# Interface changes in a nanobody against a Brevibacillus DUF2935 protein

The starting design was a nanobody (VHH) modelled against a helical surface of a DUF2935 domain-containing protein from Brevibacillus.

Target sequence: MEKYWDVMRGMIGLSTTCGEAIELLHERLHQNQIHEMAYLMADIADACNQLEKSTGMISPFLLKDNRLEELTKFRTEILEKLVGAFEQLDQVLAIQVLSSQMIPLQKEWQEEMTRTVVPHVLS

Starting nanobody: QLQLVESGGGLVQAGGSLRLSCTASGSTVYMGWFRQGPGKEREFVAVIRWKSGITYYVDSVKGRFTISRDNAKNTLYLQMNSLKSEDTAVYYCAALHQVGSSLYTYWGKGTRVTVSS

Backbone model:
């Protein structure tokens, strides 16, 4: 069980940093050209990919009715849309995907983490 | 090293209210409350994500207890209403503190709540 606590702690830390980066990207896209934000987008994509792997590692130990795997799958789909917008340099689409899909989904994901993971890591 | 100092415990009659406080010496990602009743294991009560205010409660306290924070004072609160004898416990503040990529759990010393009938 200790090895799963370490994975869960890593997920909380990485998710906190990832959420901050998503908000920062949304803010900066109102001020800067999309190509200038490629490094931040890459960091977000790496974090999301790592969080997906970590979710798979802990899923056997989560409550049966948890939504964490489902929400992680949705975030991956939204990430693909966001990456596509960056590849096409489509600034309007990138802002729209962030505001209407990624940011709300990240909130739902953090709510589910707070319910299913955080009490175990605190204890 | 993060320090957590609880206060606000005491003796209260069933149906009454108390507010617990916990002041943190630094920033936190999550803060929450656990309790340990006589002869029982420590159990989760409630947690709040510091930045966003997202909360979660154990079922037995939903609708009666409210967790909140005051960011300016680095202080966590637990408003306990409609208290029952089964709420009698030592209440512990807990926090997740992030240093770089590492997360650490810290505990307060606890504050005693006694609910008399």
């Amino acid at each position: 069980m200790e090895k799963y606590w370490d994975v869960m702690r890593g997920m909380i830390g990485l998710s906190t940093t990832c959420g901050e980066a998503i908000e920062l990207l949304h803010e900066r896209l109102h001020q800067n050209q999309i190509h200038e934000m490629a490094y931040l987008m890459a960091d977000i994509a790496d974090a999301c990919n790592q969080l997906e792997k970590s979710t798979g590692m802990i899923s056997p130990f989560l409550l049966k009715d948890n939504r964490l795997e489902e929400l992680t799958k949705f975030r991956t789909e939204i990430l693909e849309k966001l990456v596509g917008a960056f590849e096409q340099l489509d600034q309007v689409l990138a802002i729209q995907v962030l505001s209407s899909q990624m940011i709300p989904l990240q909130k739902e994901w953090q709510e589910e983490m707070t319910r299913t993971v955080v009490p175990h890591v605190l204890s | 090293q993060l320090q957590l100092v609880e206060s606000g415990g005491g003796l209260v009659q069933a149906g009454g209210s108390l507010r617990l406080s916990c002041t943190a010496s630094g920033s936190t990602v999550y803060m929450g409350w656990f309790r340990q009743g006589p002869g029982k294991e420590r159990e989760f009560v409630a947690v709040i994500r510091w930045k966003s205010g997202i909360t979660y409660y154990v079922d037995s306290v939903k609708g009666r207890f409210t967790i909140s924070r005051d960011n300016a004072k680095n202080t966590l609160y637990l408003q306990m209403n409609s208290l029952k004898s089964e709420d009698t416990a030592v209440y512990y503040c807990a926090a997740l503190h992030q240093v770089g990529s590492s997360l650490y759990t810290y505990w307060g010393k606890g504050t005693r709540v006694t609910v008399s009938s």

Numbering is sequential along each chain and follows no antibody scheme. Binder Y30 lay against target I12, T114 and V118, while binder I54 and Y56 covered the helix from Q110 to P119. Binder F34, F44, V47, L96, T105 and W107 gathered around the target's C-terminal end. Binder L103 reached target R9 and I12, and binder K51 formed a salt bridge with target E20.

Each variant changed the nanobody in the baseline, the best design up to that point. All structures and outcomes are computed predictions, untested by experiment.

## The C-terminal patch

L96->F was predicted to bind far worse. The ring kept leucine's contacts with target V121 and L122 and added I12 and V118, while binder Q98 reached target G13 and T17. However, binder V47 left target L122, and the binder lost its K51 salt bridge and a T105 hydrogen bond. The larger side chain may have shifted the fit in this background.

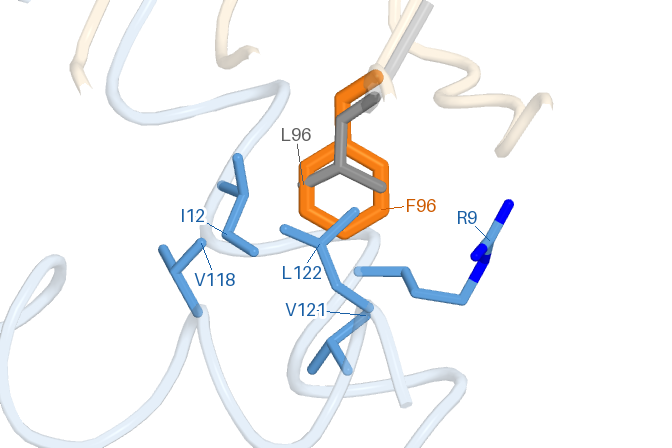
L96->F near target I12, V118, V121 and L122, with the old side chain gray, the new one orange and target residues blue. These views use one predicted model apiece and draw its polar contacts as dashes; a bond that most other predictions lack is treated as absent in the text.

## The polar edge around target T16, E20 and Q110

R49->E strengthened the modelled interaction and became the baseline. Arginine had only grazed target T16 and Q110, whereas glutamate formed a hydrogen bond with Q110. A shorter side chain able to accept a bond from the amide probably suited this space.

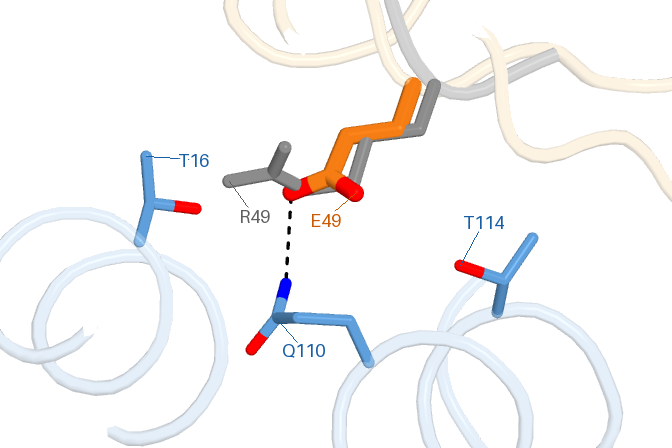
R49->E beside target T16, Q110 and T114.

V29->I was predicted to be neutral and was not retained. Valine had rested against target T16, which isoleucine only brushed, so the extra carbon brought no added packing.

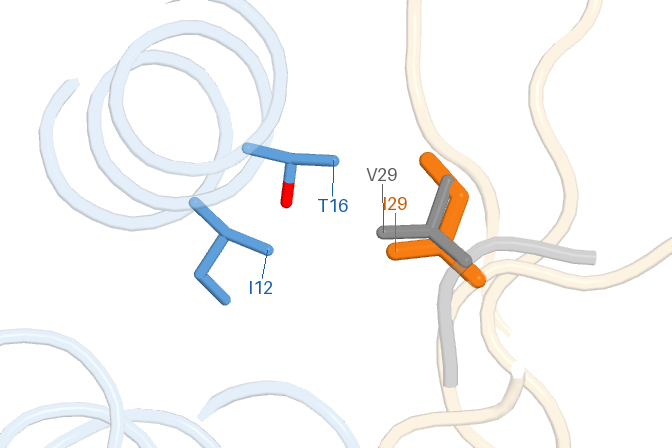
V29->I with target I12 and T16.

K51->R left predicted binding about the same, and lysine stayed. In this baseline lysine simply lay against target E20, while arginine added salt bridges to E20 and E23. The cost of removing water from the charges may have offset the pairing.

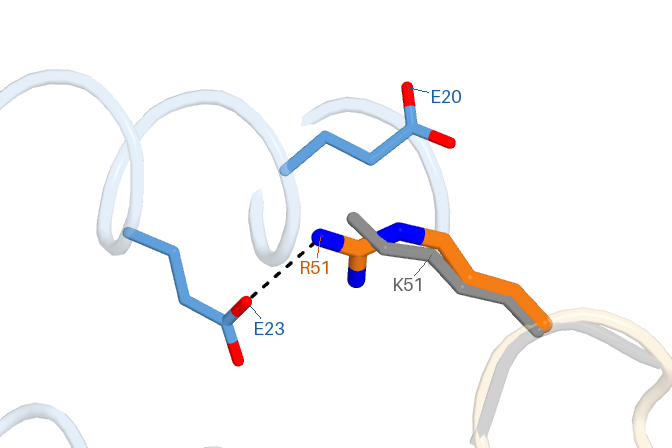
K51->R near target E20 and E23.

## The central site and adjoining helix

Y30->R/T105->V was predicted to be strongly deleterious. Tyrosine had packed against target I12, T114 and V118 and hydrogen-bonded to T114; threonine had touched target L122 and bonded to the V121 backbone. The variant could not be placed reliably, so its contacts were unknown, and this pair alone could not apportion the loss.

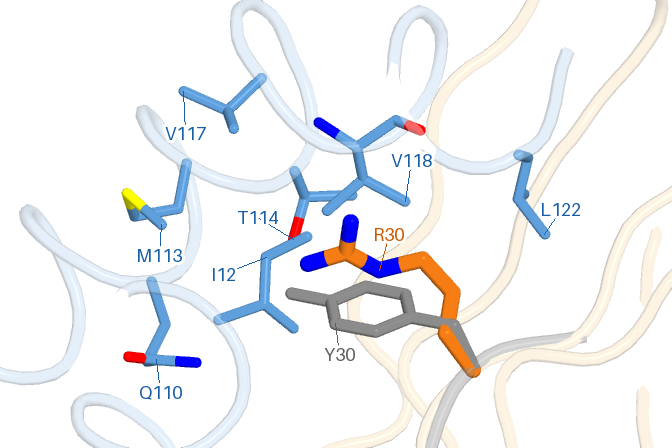
Y30->R in the double variant, laid onto the earlier design's pose, with target I12, T114 and V118.

With I54->T, the modelled interaction got weaker. Isoleucine had spanned target Q110, E111 and T114, but the smaller threonine no longer reached Q110. Polar residues also offer carbon surface for packing, and isoleucine apparently covered it better.

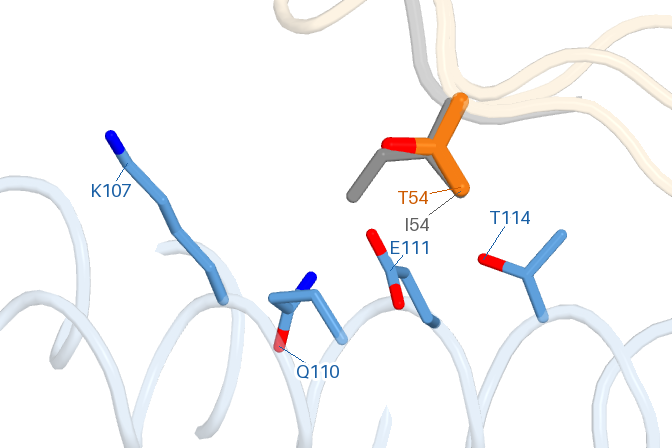
I54->T against target Q110, E111 and T114.

Y30->R alone was predicted to bind far worse, again without a dependable binding geometry. Replacing tyrosine was thus damaging even with binder T105 intact, plausibly because it brought a charge toward the nonpolar target residues I12 and V118.

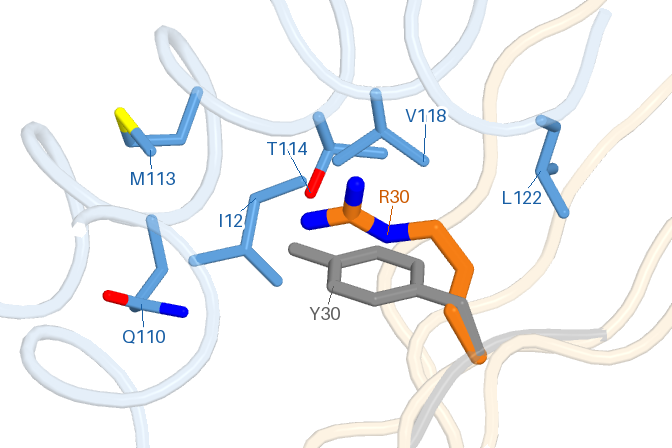
Y30->R superimposed on the earlier design's pose, with target I12, T114 and V118.

I54->Q weakened the modelled interaction greatly. Glutamine retained target E111 but lost Q110 and T114. Together with the threonine result, this suggested that nonpolar packing mattered more here than the capacity to hydrogen-bond.

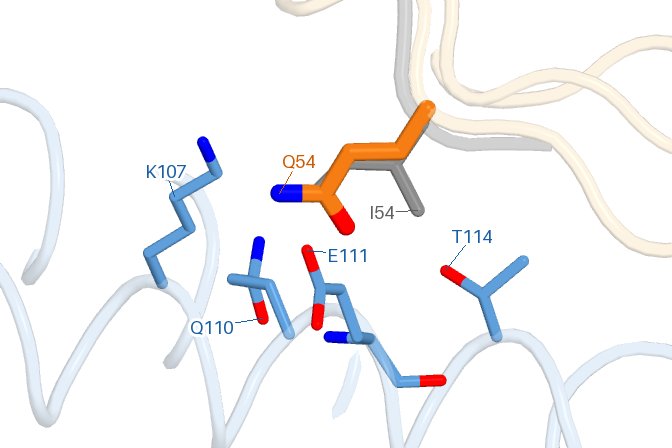
I54->Q alongside target Q110, E111 and T114.

## Around target L122

L96->E was predicted to be highly deleterious. Leucine had contacted target I12, V121 and L122 in this baseline, and the glutamate variant had no trustworthy placement. Burying a carboxylate among those hydrocarbon side chains would probably be costly.

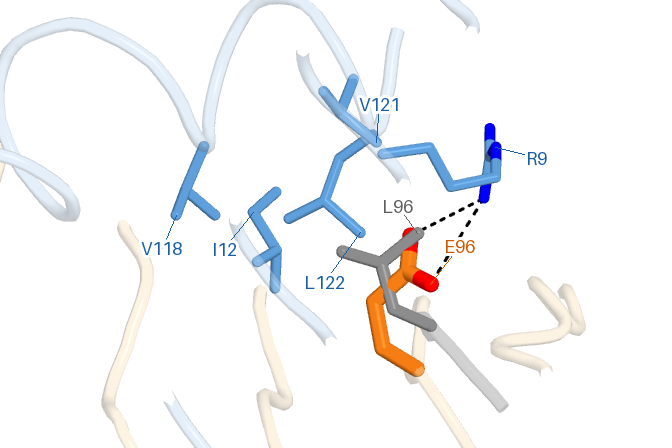
L96->E near target R9, I12, V121 and L122.

A95->L was predicted to bind worse. Both side chains made only marginal contact with target L122, but neighbouring binder L96 lost its packing on that residue. The added bulk seemed to disturb an existing contact without supplying a replacement.

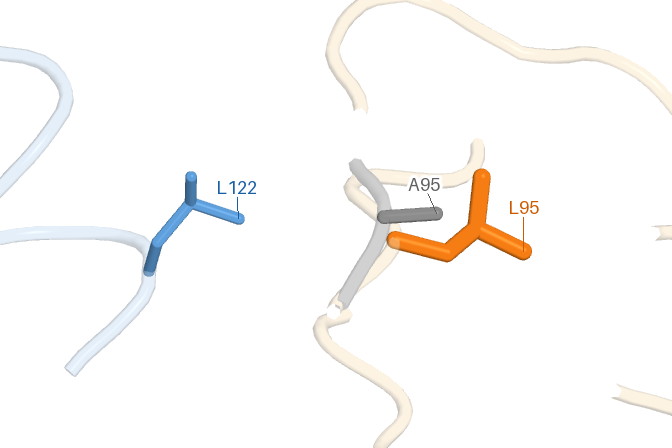
A95->L with target L122.

## Between target I12, T114 and V118

For Y30->W/Y56->W, the modelled interaction became much weaker. Binder Y30 had occupied the central site and Y56 had covered target T114, R115 and P119; with both replaced, the nanobody's position was uncertain. The larger rings may not have fitted, although neither was tested alone.

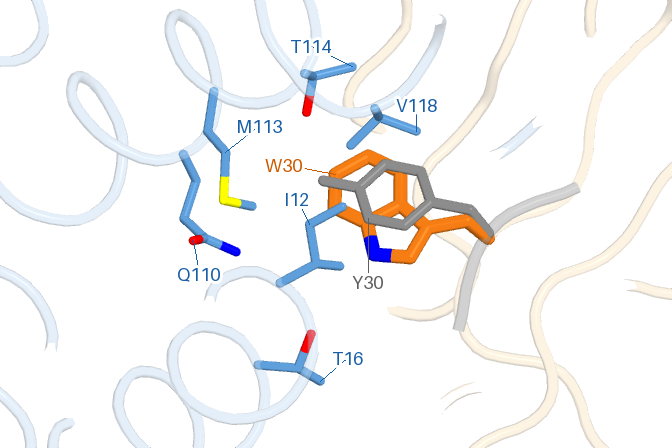
Y30->W among target I12, T16, T114 and V118.

Y30->L/T55->L was predicted to bind much worse, and no reliable arrangement emerged. Leucine could not reproduce tyrosine's hydrogen bond to target T114, a residue that binder T55 had only skimmed. Loss of the tyrosine was a plausible cause, but an effect at position 55 could not be excluded.

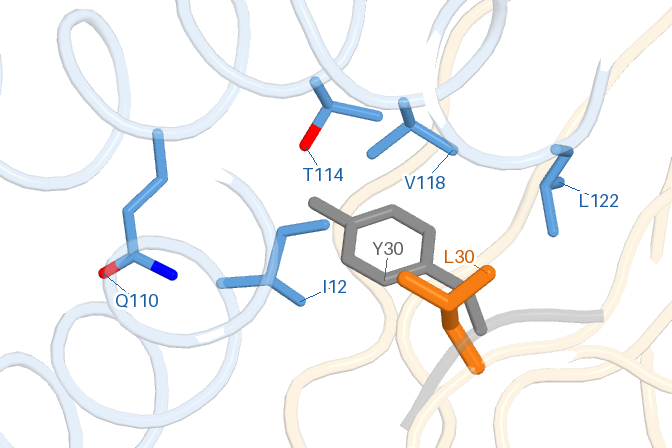
Y30->L with target I12, T114 and V118.

Y30->A/L103->I sharply weakened the modelled interaction. Isoleucine preserved leucine's contacts with target R9 and I12, whereas alanine kept only a faint touch on V118. Binder E49 also lost its bond to target Q110. The contacts pointed toward position 30, though the changes were not separated.

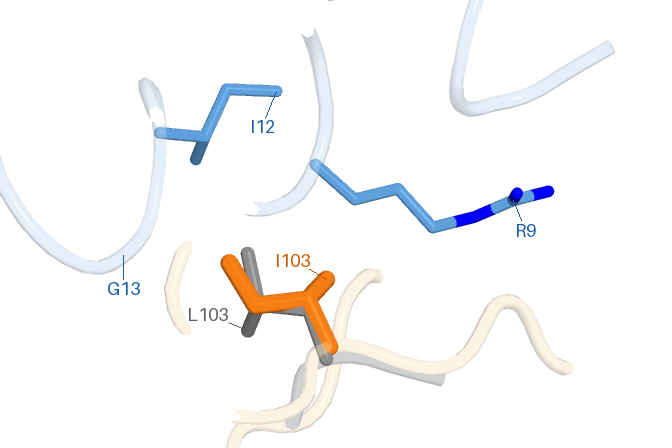
L103->I beside target R9, I12 and G13.

Y30->V was predicted to be deleterious. Valine packed against target V118 and L122 but gave up I12 and T114, including the hydrogen bond, and binder L103 also left target I12. Hydrophobic character alone appeared insufficient without tyrosine's reach and hydroxyl. The baseline still carried only R49->E.

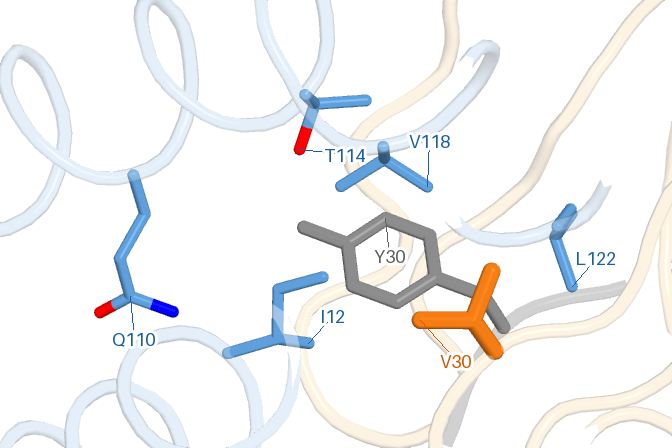
Y30->V near target I12, T114, V118 and L122.

## The rim at target E20

K51->S was predicted to bind better and joined R49->E in the baseline. Serine kept lysine's contact with target E20 and added a hydrogen bond to it. Since arginine's salt bridges had brought no gain, the advantage may have come from a small polar group with less flexibility to lose.

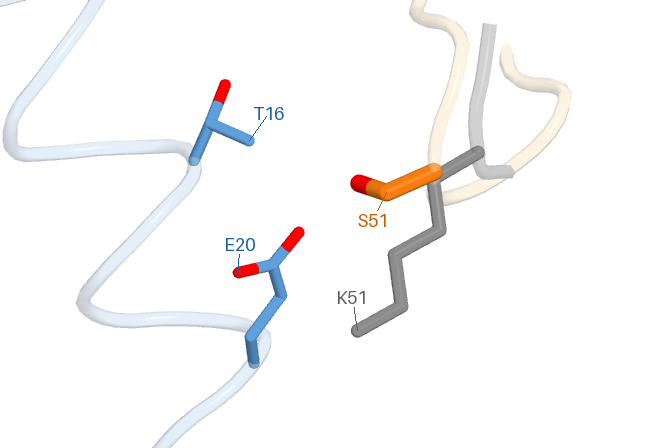
K51->S with target T16 and E20.

## The helix from target T114 to L122

Y56->L made the modelled interaction weaker and was dropped. Leucine retained target T114 and R115 but fell short of P119. New contacts from binder Y30 and E49 to target Q110 did not compensate, suggesting that the packing of an aromatic ring against proline was valuable.

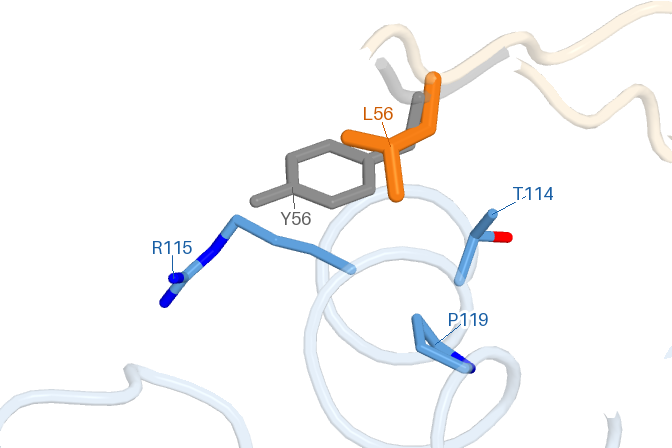
Y56->L against target T114, R115 and P119.

W50->M/L96->F was predicted to be beneficial, and both changes were kept. Neither residue at binder position 50 touched the target steadily, and phenylalanine contacted target I12, V121 and L122 as leucine had. Binder Y30 gained a hydrogen bond to target Q110, binder E49 packed against the same residue, and binder V47 met target V118. Hydrogen bonds from binder S51 to target E20 and from binder T105 to target V121 were lost.

L96->F had been strongly unfavorable in the starting design. The accompanying methionine or the earlier changes at 49 and 51 may have helped accommodate the ring, but the contacts did not settle this, and neither new change could be credited alone.

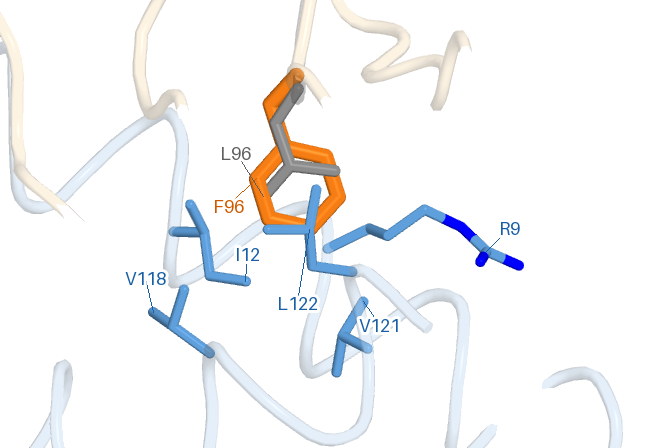
L96->F among target I12, V118, V121 and L122.

Y56->V was predicted to bind far worse than this new baseline. Like leucine, valine kept target T114 and R115 and lost P119. Binder Q98 gained contact with target G13, but binder A94 and T105 left target L122, and binder W107 left target S123. The short side chain may have loosened the fit around the target's C-terminus.

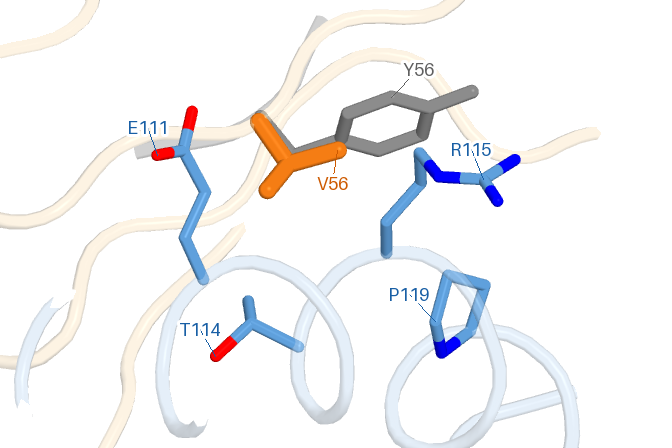
Y56->V beside target T114, R115 and P119.

## The overall interface

The best design carried R49->E/W50->M/K51->S/L96->F. It was predicted to bind far better than the starting design, and its interface was modelled with confidence.

Final nanobody: QLQLVESGGGLVQAGGSLRLSCTASGSTVYMGWFRQGPGKEREFVAVIEMSSGITYYVDSVKGRFTISRDNAKNTLYLQMNSLKSEDTAVYYCAAFHQVGSSLYTYWGKGTRVTVSS

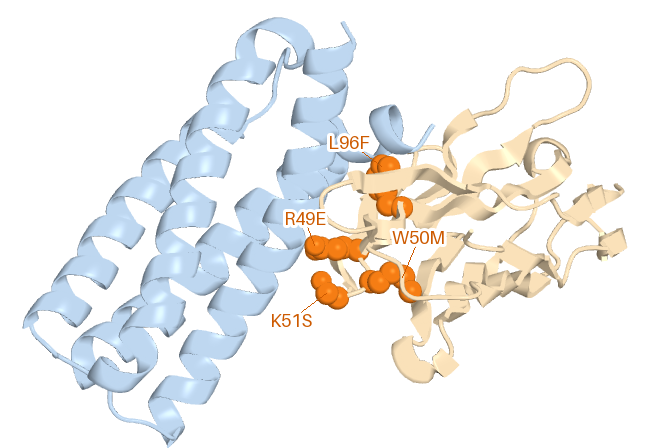
The final complex, with the target pale blue, the binder pale orange and side chains that differ from the start as orange spheres.

The predictions favored a binder built around Y30, I54 and Y56. Tyrosine at 30 combined packing on target I12 and V118 with hydrogen bonding to T114. Nonpolar isoleucine at 54 covered target Q110, E111 and T114, and tyrosine at 56 reached target P119. Binder position 96 called for a hydrophobic side chain against target V121 and L122, with phenylalanine favored only alongside the other retained changes. At the polar edge, the models preferred glutamate at binder 49 and serine at 51 over long, positively charged residues.

They disfavored smaller side chains at binder 30 and 56, arginine at 30, glutamate at 96, polar replacements at 54 and extra bulk at 95. Added contacts alone, even salt bridges, did not ensure better predicted binding.